Nanobody mutations at the surface of a bacterial DUF190 domain-containing protein

The nanobody covered parts of two helices on this DUF190 protein, along with neighbouring loops and strands, a surface mixing charged side chains, hydrophobic patches and exposed backbone. Every structure here, and every gain, loss or tie, was computed rather than measured.

Target: MQGFQLSFFTAQDRKHGKQPLAEWLVQEARKLGIGGATVIAASEGFGHDGKLHSAHFVELADQPVEITLAVSTEDAERIFALLAAEKIRVFYVKTPIEFGMTSGN

Starting nanobody: QVQLQESGGGLVQAGGSLRLSCAGSGRSLEDYLVAWFRQAPGKEREFVSSITDDGGFIVYRDSVKGRFTIARDNAANAVYLQMNSLKPEDTAVYYCAAKDGEGFSYYWGQGTQVTVSS

Structure prediction before any mutation:
Amino acid sequence: MQGFQLSFFTAQDRKHGKQPLAEWLVQEARKLGIGGATVIAASEGFGHDGKLHSAHFVELADQPVEITLAVSTEDAERIFALLAAEKIRVFYVKTPIEFGMTSGN
Amino acid sequence: QVQLQESGGGLVQAGGSLRLSCAGSGRSLEDYLVAWFRQAPGKEREFVSSITDDGGFIVYRDSVKGRFTIARDNAANAVYLQMNSLKPEDTAVYYCAAKDGEGFSYYWGQGTQVTVSS
């Protein structure tokens, strides 16, 4: 089917309320009835702030993370509506894709 | 397949109320997530509200939060959108759509016109 890959980029230590934003987003996607989300932790990266962020053995708090989902157009709209209602400003990439399940009968 | 029919649209003055109904047939809506979308002339379709199959999670577009209420009635095989404090900006064709728990695709109704006059 046609839809989008959504990628949200944040830091491990960024919070929404009392929990990490990445964890919150995965939990909310499940509540929305979205079939899956994957969290990818990066060893290094930088973004809009221009600062190098990296994972080190001593501290992982600002480690870059990506949350990625494959969704229909309708469910992409629902995710963005939720983010707007929660007043969350987060960098994202939205890529048109074809996606689906392989036959496993 | 589930089939959906919206009703309850019409003309209303700003500040007024309408209740939209999304009636299911062919299949029970109790196993479906149901969402409302709207489209004004010359604009892209936009999400309004959704309710999960068990009613446990409800989402609203920020601009309707506090004014619109979504509810399901499984005995009537229907989902409702109560729209209060209507504004001219709410003028659109309102569509209900349903997705089953394993699906990615939505089944769509034909839509009902809502017009809010100043």

Numbering runs sequentially along each chain, not by an antibody scheme. Mutations were always in the nanobody, and each mutant was built on and compared with the incumbent, the best design up to that point.

Mutant 1. With G101→N and F104→Y in CDR3, predicted binding was unchanged. N101 only brushed target G33. Y104 kept the phenylalanine's packing against target M1 and F99 and its backbone hydrogen bond to target S72, so the hydroxyl apparently added little. Neither mutation was kept.

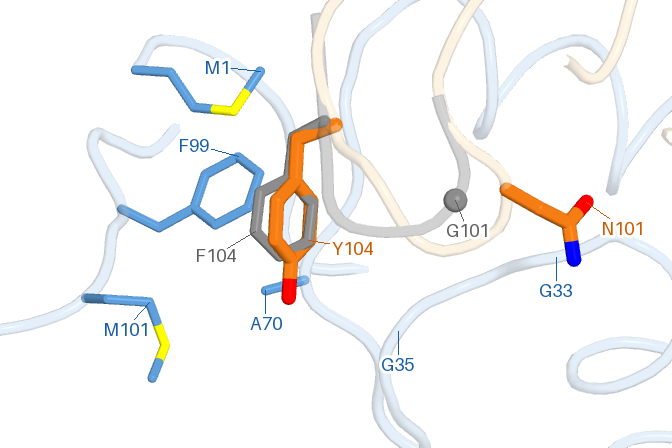
F104→Y and G101→N near target M1, G33, G35 and F99, with old side chains gray, new ones orange and target residues blue. In every panel, a dashed line is a polar contact in that particular model; the description keeps to bonds found in a majority of the models.

Mutant 2. F57→W in CDR2 and Y106→T in CDR3 ranked far worse. F57 had rested against target E28, K31 and L32, while Y106 had packed on target E74 and D75 and hydrogen-bonded to D75 and R78. The mutant could not be placed reliably, but threonine was probably too short to span that charged patch.

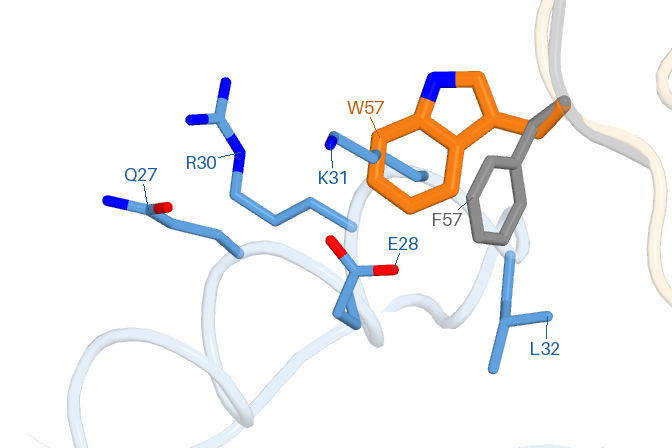
F57→W, overlaid on the incumbent's pose, near target E28, K31 and L32.

Mutant 3. Combining L33→V, K99→F, F104→W and Y106→W gave a much poorer predicted binder. No dependable complex emerged. In CDR1, L33 had packed against target R78. In CDR3, K99 had formed a salt bridge with target D75 and a hydrogen bond to the target's G33 backbone, neither of which a phenyl ring can make.

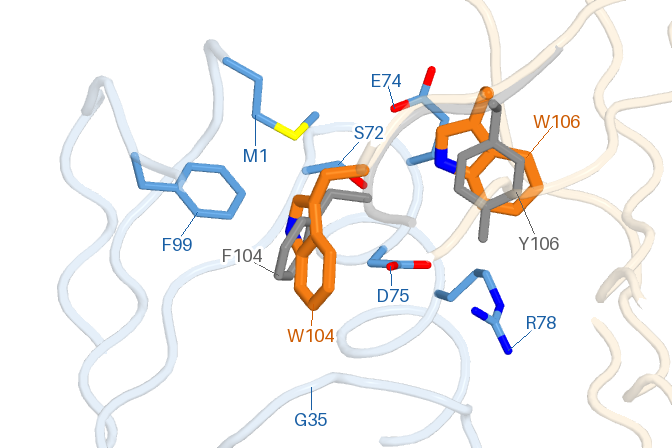
Y106→W and F104→W, overlaid on the incumbent's pose, near target M1, D75, R78 and F99.

Mutant 4. Predicted binding was far weaker with S50→Y, F57→W, S105→P and Y106→N. The small S50 of CDR2 had hydrogen-bonded to target R78, and tyrosine may have crowded that spot. Proline could also have distorted CDR3. With the binding mode unresolved, neither explanation could be checked.

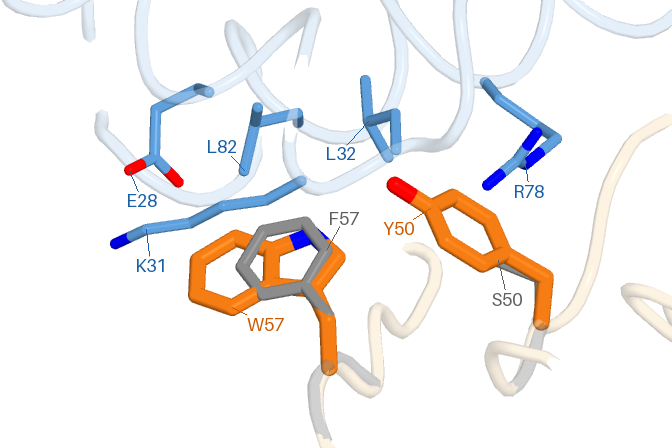
F57→W and S50→Y, overlaid on the incumbent's pose, near target K31, L32 and R78.

Mutant 5. The set L33→F, S50→R, S105→N and Y106→H scored far below the incumbent. Its placement was uncertain. The original L33, S50 and Y106 had all touched target R78, so added bulk and a second positive charge plausibly disturbed the fit around that arginine.

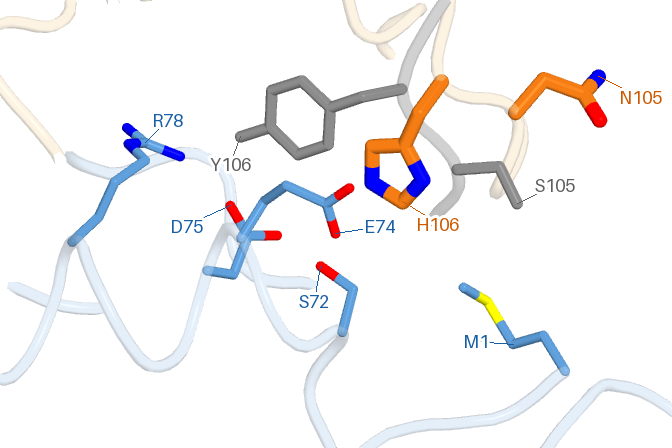
Y106→H and S105→N, overlaid on the incumbent's pose, near target M1, E74, D75 and R78.

Mutant 6. L33→F, S50→R, F57→L and F104→V sharply reduced predicted binding, leaving no credible pose. Besides repeating two changes beside target R78, this mutant removed the rings lying on target L32 and on target M1 and F99. Smaller aliphatic side chains may have covered those patches poorly.

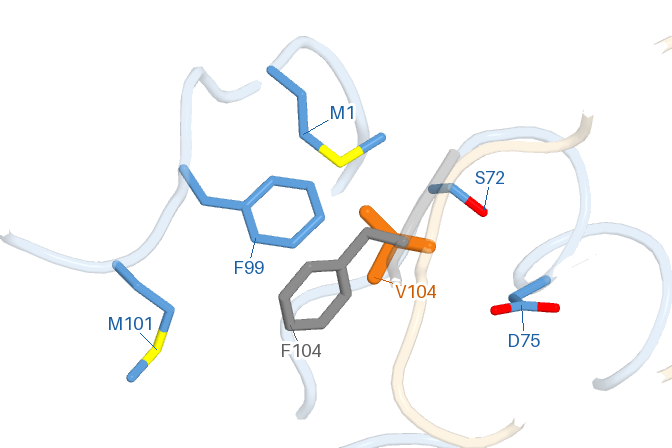
F104→V, overlaid on the incumbent's pose, near target M1, S72 and F99.

Mutant 7. L33→V, E102→F, S105→R and Y106→W ranked far better, and this mutant became the incumbent. F102 packed against target R30 and G33, where the glutamate had made no lasting contact. W106 traded the tyrosine's hydrogen bonds for one to target S72, and its broader ring lay across target E74, D75 and R78. V33 only grazed target L32 and R78, and R105, like the serine, hardly reached target M1. Nanobody F104 gained packing on target G35 but lost its backbone bond to S72. The new aromatic packing was a plausible cause, though no mutation was tested alone. Since mutant 3 also carried V33 and W106, its loss likely involved K99→F or F104→W.

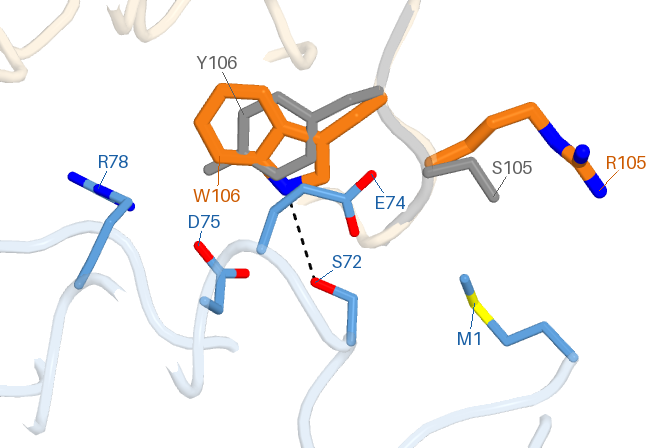
Y106→W and S105→R near target M1, S72, E74, D75 and R78.

Mutant 8. V59→R, K99→H, F102→H and F104→L made a far poorer predicted binder. No trustworthy pose was found. V59 in CDR2 had sat against target A81 and L82, a hydrophobic patch seemingly ill suited to arginine. Histidine at 99 probably lacked the reach and charge to pair with target D75.

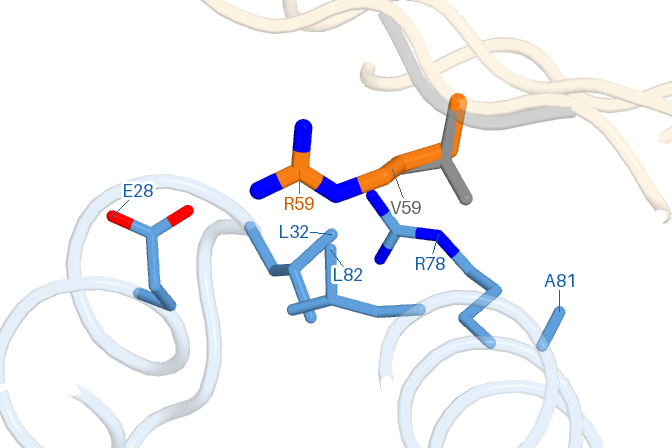
V59→R, overlaid on the incumbent's pose, near target R78, A81 and L82.

Mutant 9. With F57→L, K99→Y, F102→I and R105→Y, the design scored well below the incumbent. Tyrosine could not reproduce the lysine's salt bridge to target D75, and the rings covering target L32 and R30 were gone too. The complex was too uncertain to show which loss mattered.

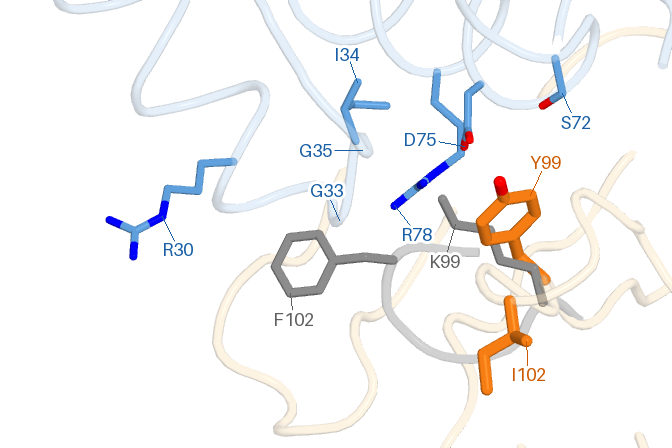
K99→Y and F102→I, overlaid on the incumbent's pose, near target R30, G33 and D75.

Mutant 10. Predicted binding was greatly reduced by S50→F, G101→V and F104→I. No firm placement resulted. Phenylalanine could not keep the serine's hydrogen bond to target R78, and isoleucine offered no flat face for target M1, G35 and F99. Valine may also have restricted the loop beside target G33.

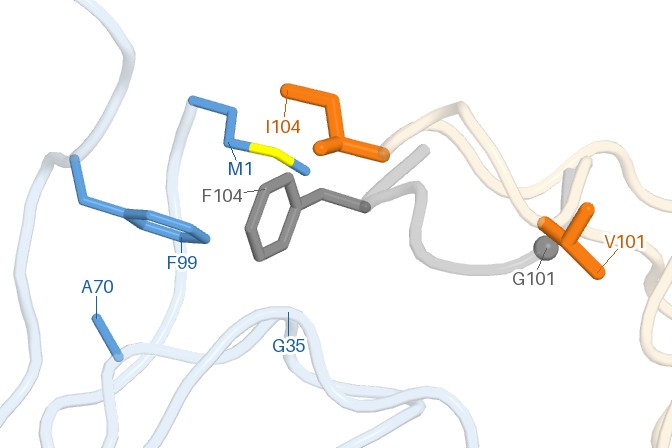
F104→I and G101→V, overlaid on the incumbent's pose, near target M1, G35 and F99.

Mutant 11. The pair S50→R and R105→H ranked much worse. Its pose was unreliable. Because R105 had scarcely touched target M1, the likelier cause was R50, a long cation replacing a hydrogen-bond partner of the positively charged target R78.

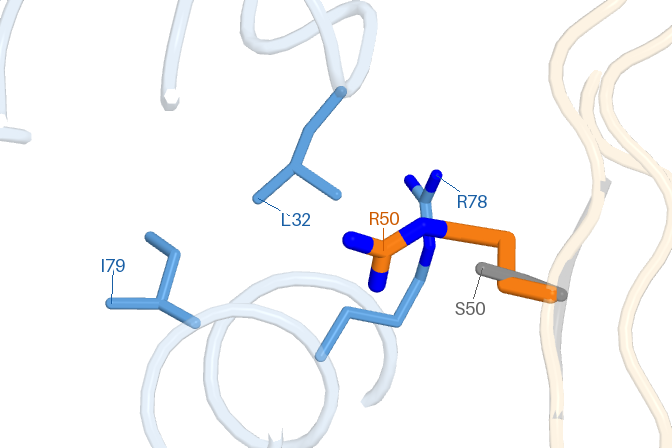
S50→R, overlaid on the incumbent's pose, near target L32, R78 and I79.

Mutant 12. G56→D, G101→N and F104→Y improved predicted binding, and all were carried forward. Y104 kept its packing and added a hydrogen bond to the target's G35 backbone, while nanobody F102 gained a main-chain bond to target G33. D56 in CDR2 made no steady contact, and N101, like the glycine, only skimmed target G33. The two CDR3 mutations had been neutral in mutant 1, so the gain may have depended on D56 or the remodelled loop.

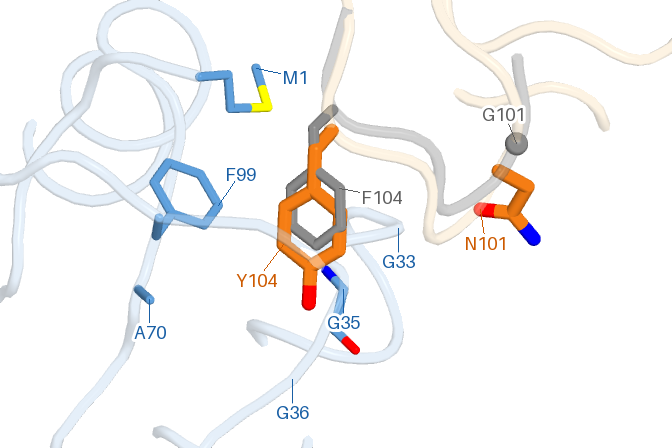
F104→Y and G101→N near target M1, G33, G35 and F99.

Mutant 13. T52→N in CDR2 with D100→E in CDR3 scored above the incumbent and replaced it. T52 had packed against target L32, whereas N52 just brushed target K31. Neither residue at 100 held a contact. Nanobody V59 picked up packing on target L82, but the contacts did not clearly explain the gain.

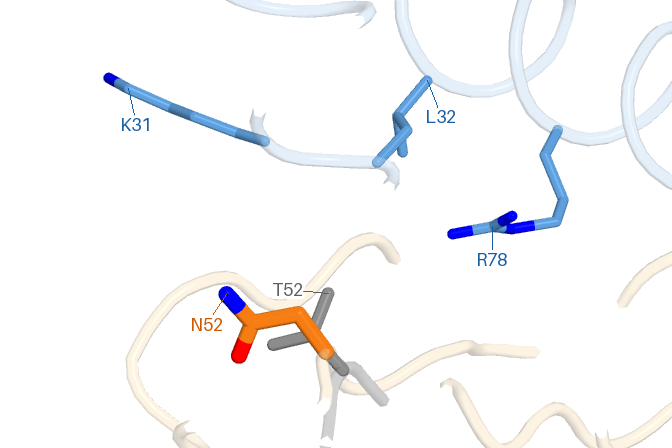
T52→N near target K31, L32 and R78.

Mutant 14. D31→N, F102→G and R105→E ranked about level with the incumbent, which stayed. G102 lost the ring's packing on target R30 and G33 but kept the main-chain bond to G33, suggesting that the ring was dispensable by this stage. Position 31 in CDR1 remained out of steady contact, and 105 stayed marginal despite its reversed charge.

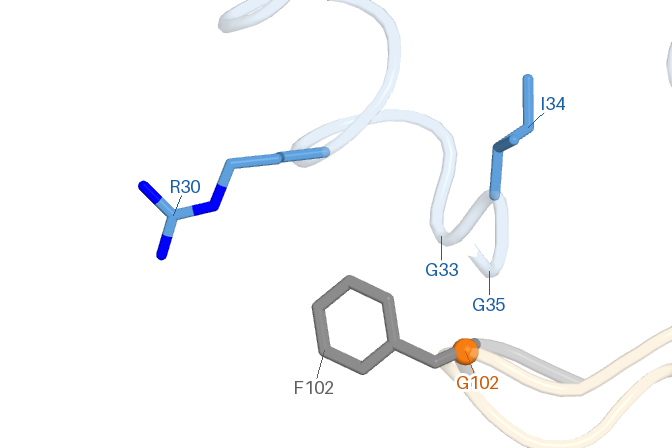
F102→G near target R30, G33, I34 and G35.

Mutant 15. Predicted binding was much weaker after K99→S, Y104→I and R105→N. The complex could not be modelled with confidence. Serine gave up the charge pairing with target D75, and isoleucine removed the ring from target M1, G35 and F99. Either could have accounted for the drop.

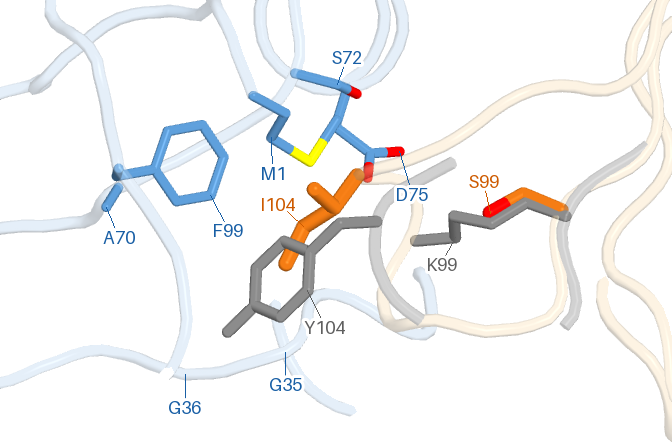
Y104→I and K99→S, overlaid on the incumbent's pose, near target M1, G35, D75 and F99.

Mutant 16. E30→D and Y104→F left predicted binding essentially the same and were not kept. Position 30 in CDR1 had no stable contact either way. F104 packed on target M1, G35 and F99 just as tyrosine had, suggesting that the ring mattered more than the hydroxyl.

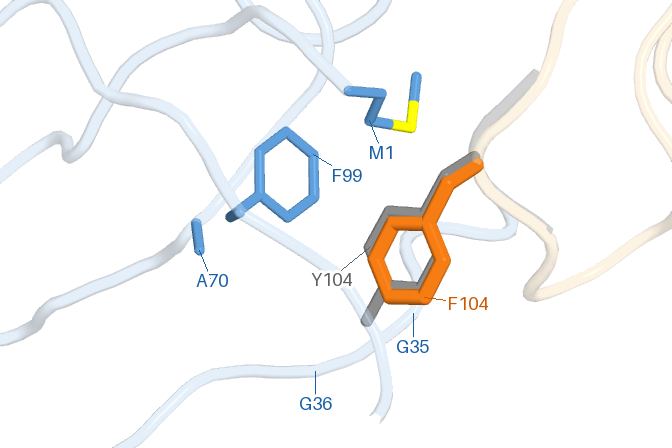
Y104→F near target M1, G35 and F99.

The best design was mutant 13, which ranked far above the start and had a confidently predicted interface. It carried L33→V, T52→N, G56→D, D100→E, G101→N, E102→F, F104→Y, S105→R and Y106→W.

Final nanobody: QVQLQESGGGLVQAGGSLRLSCAGSGRSLEDYVVAWFRQAPGKEREFVSSINDDGDFIVYRDSVKGRFTIARDNAANAVYLQMNSLKPEDTAVYYCAAKENFGYRWYWGQGTQVTVSS

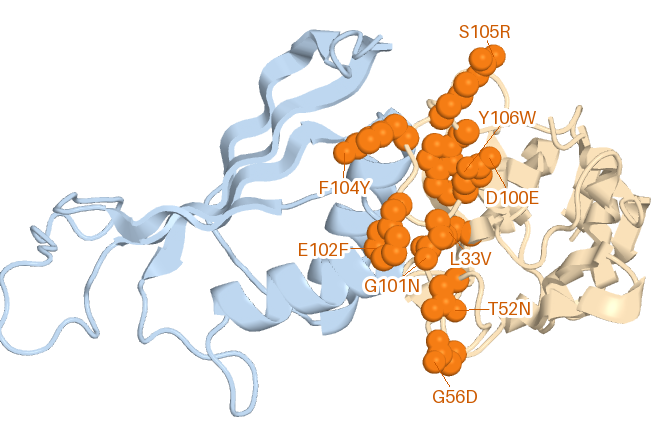
The final complex, with the target pale blue, the nanobody pale orange and side chains differing from the start as orange spheres.

The predictions favored a CDR3 with lysine at 99 for target D75 and the G33 backbone, phenylalanine or tyrosine at 104 over target M1, G35 and F99, and a large aromatic at 106, tryptophan in the best design, across target E74, D75 and R78. At 102, backbone contact with target G33 seemed to suffice, and 105 tolerated either charge. In CDR2 they favored a small polar S50 beside target R78, F57 on the helix bearing target L32, and a compact hydrophobic V59 against target A81 and L82. The unmutated framework residues F37, R45, F47, D62 and W108 lined the target helix from E74 to A84.

Though always tested alongside other mutations, the changes the predictions argued against were bulk or positive charge at nanobody position 50, replacement of F57 or K99, an aliphatic residue at 104, and a smaller polar residue at 106.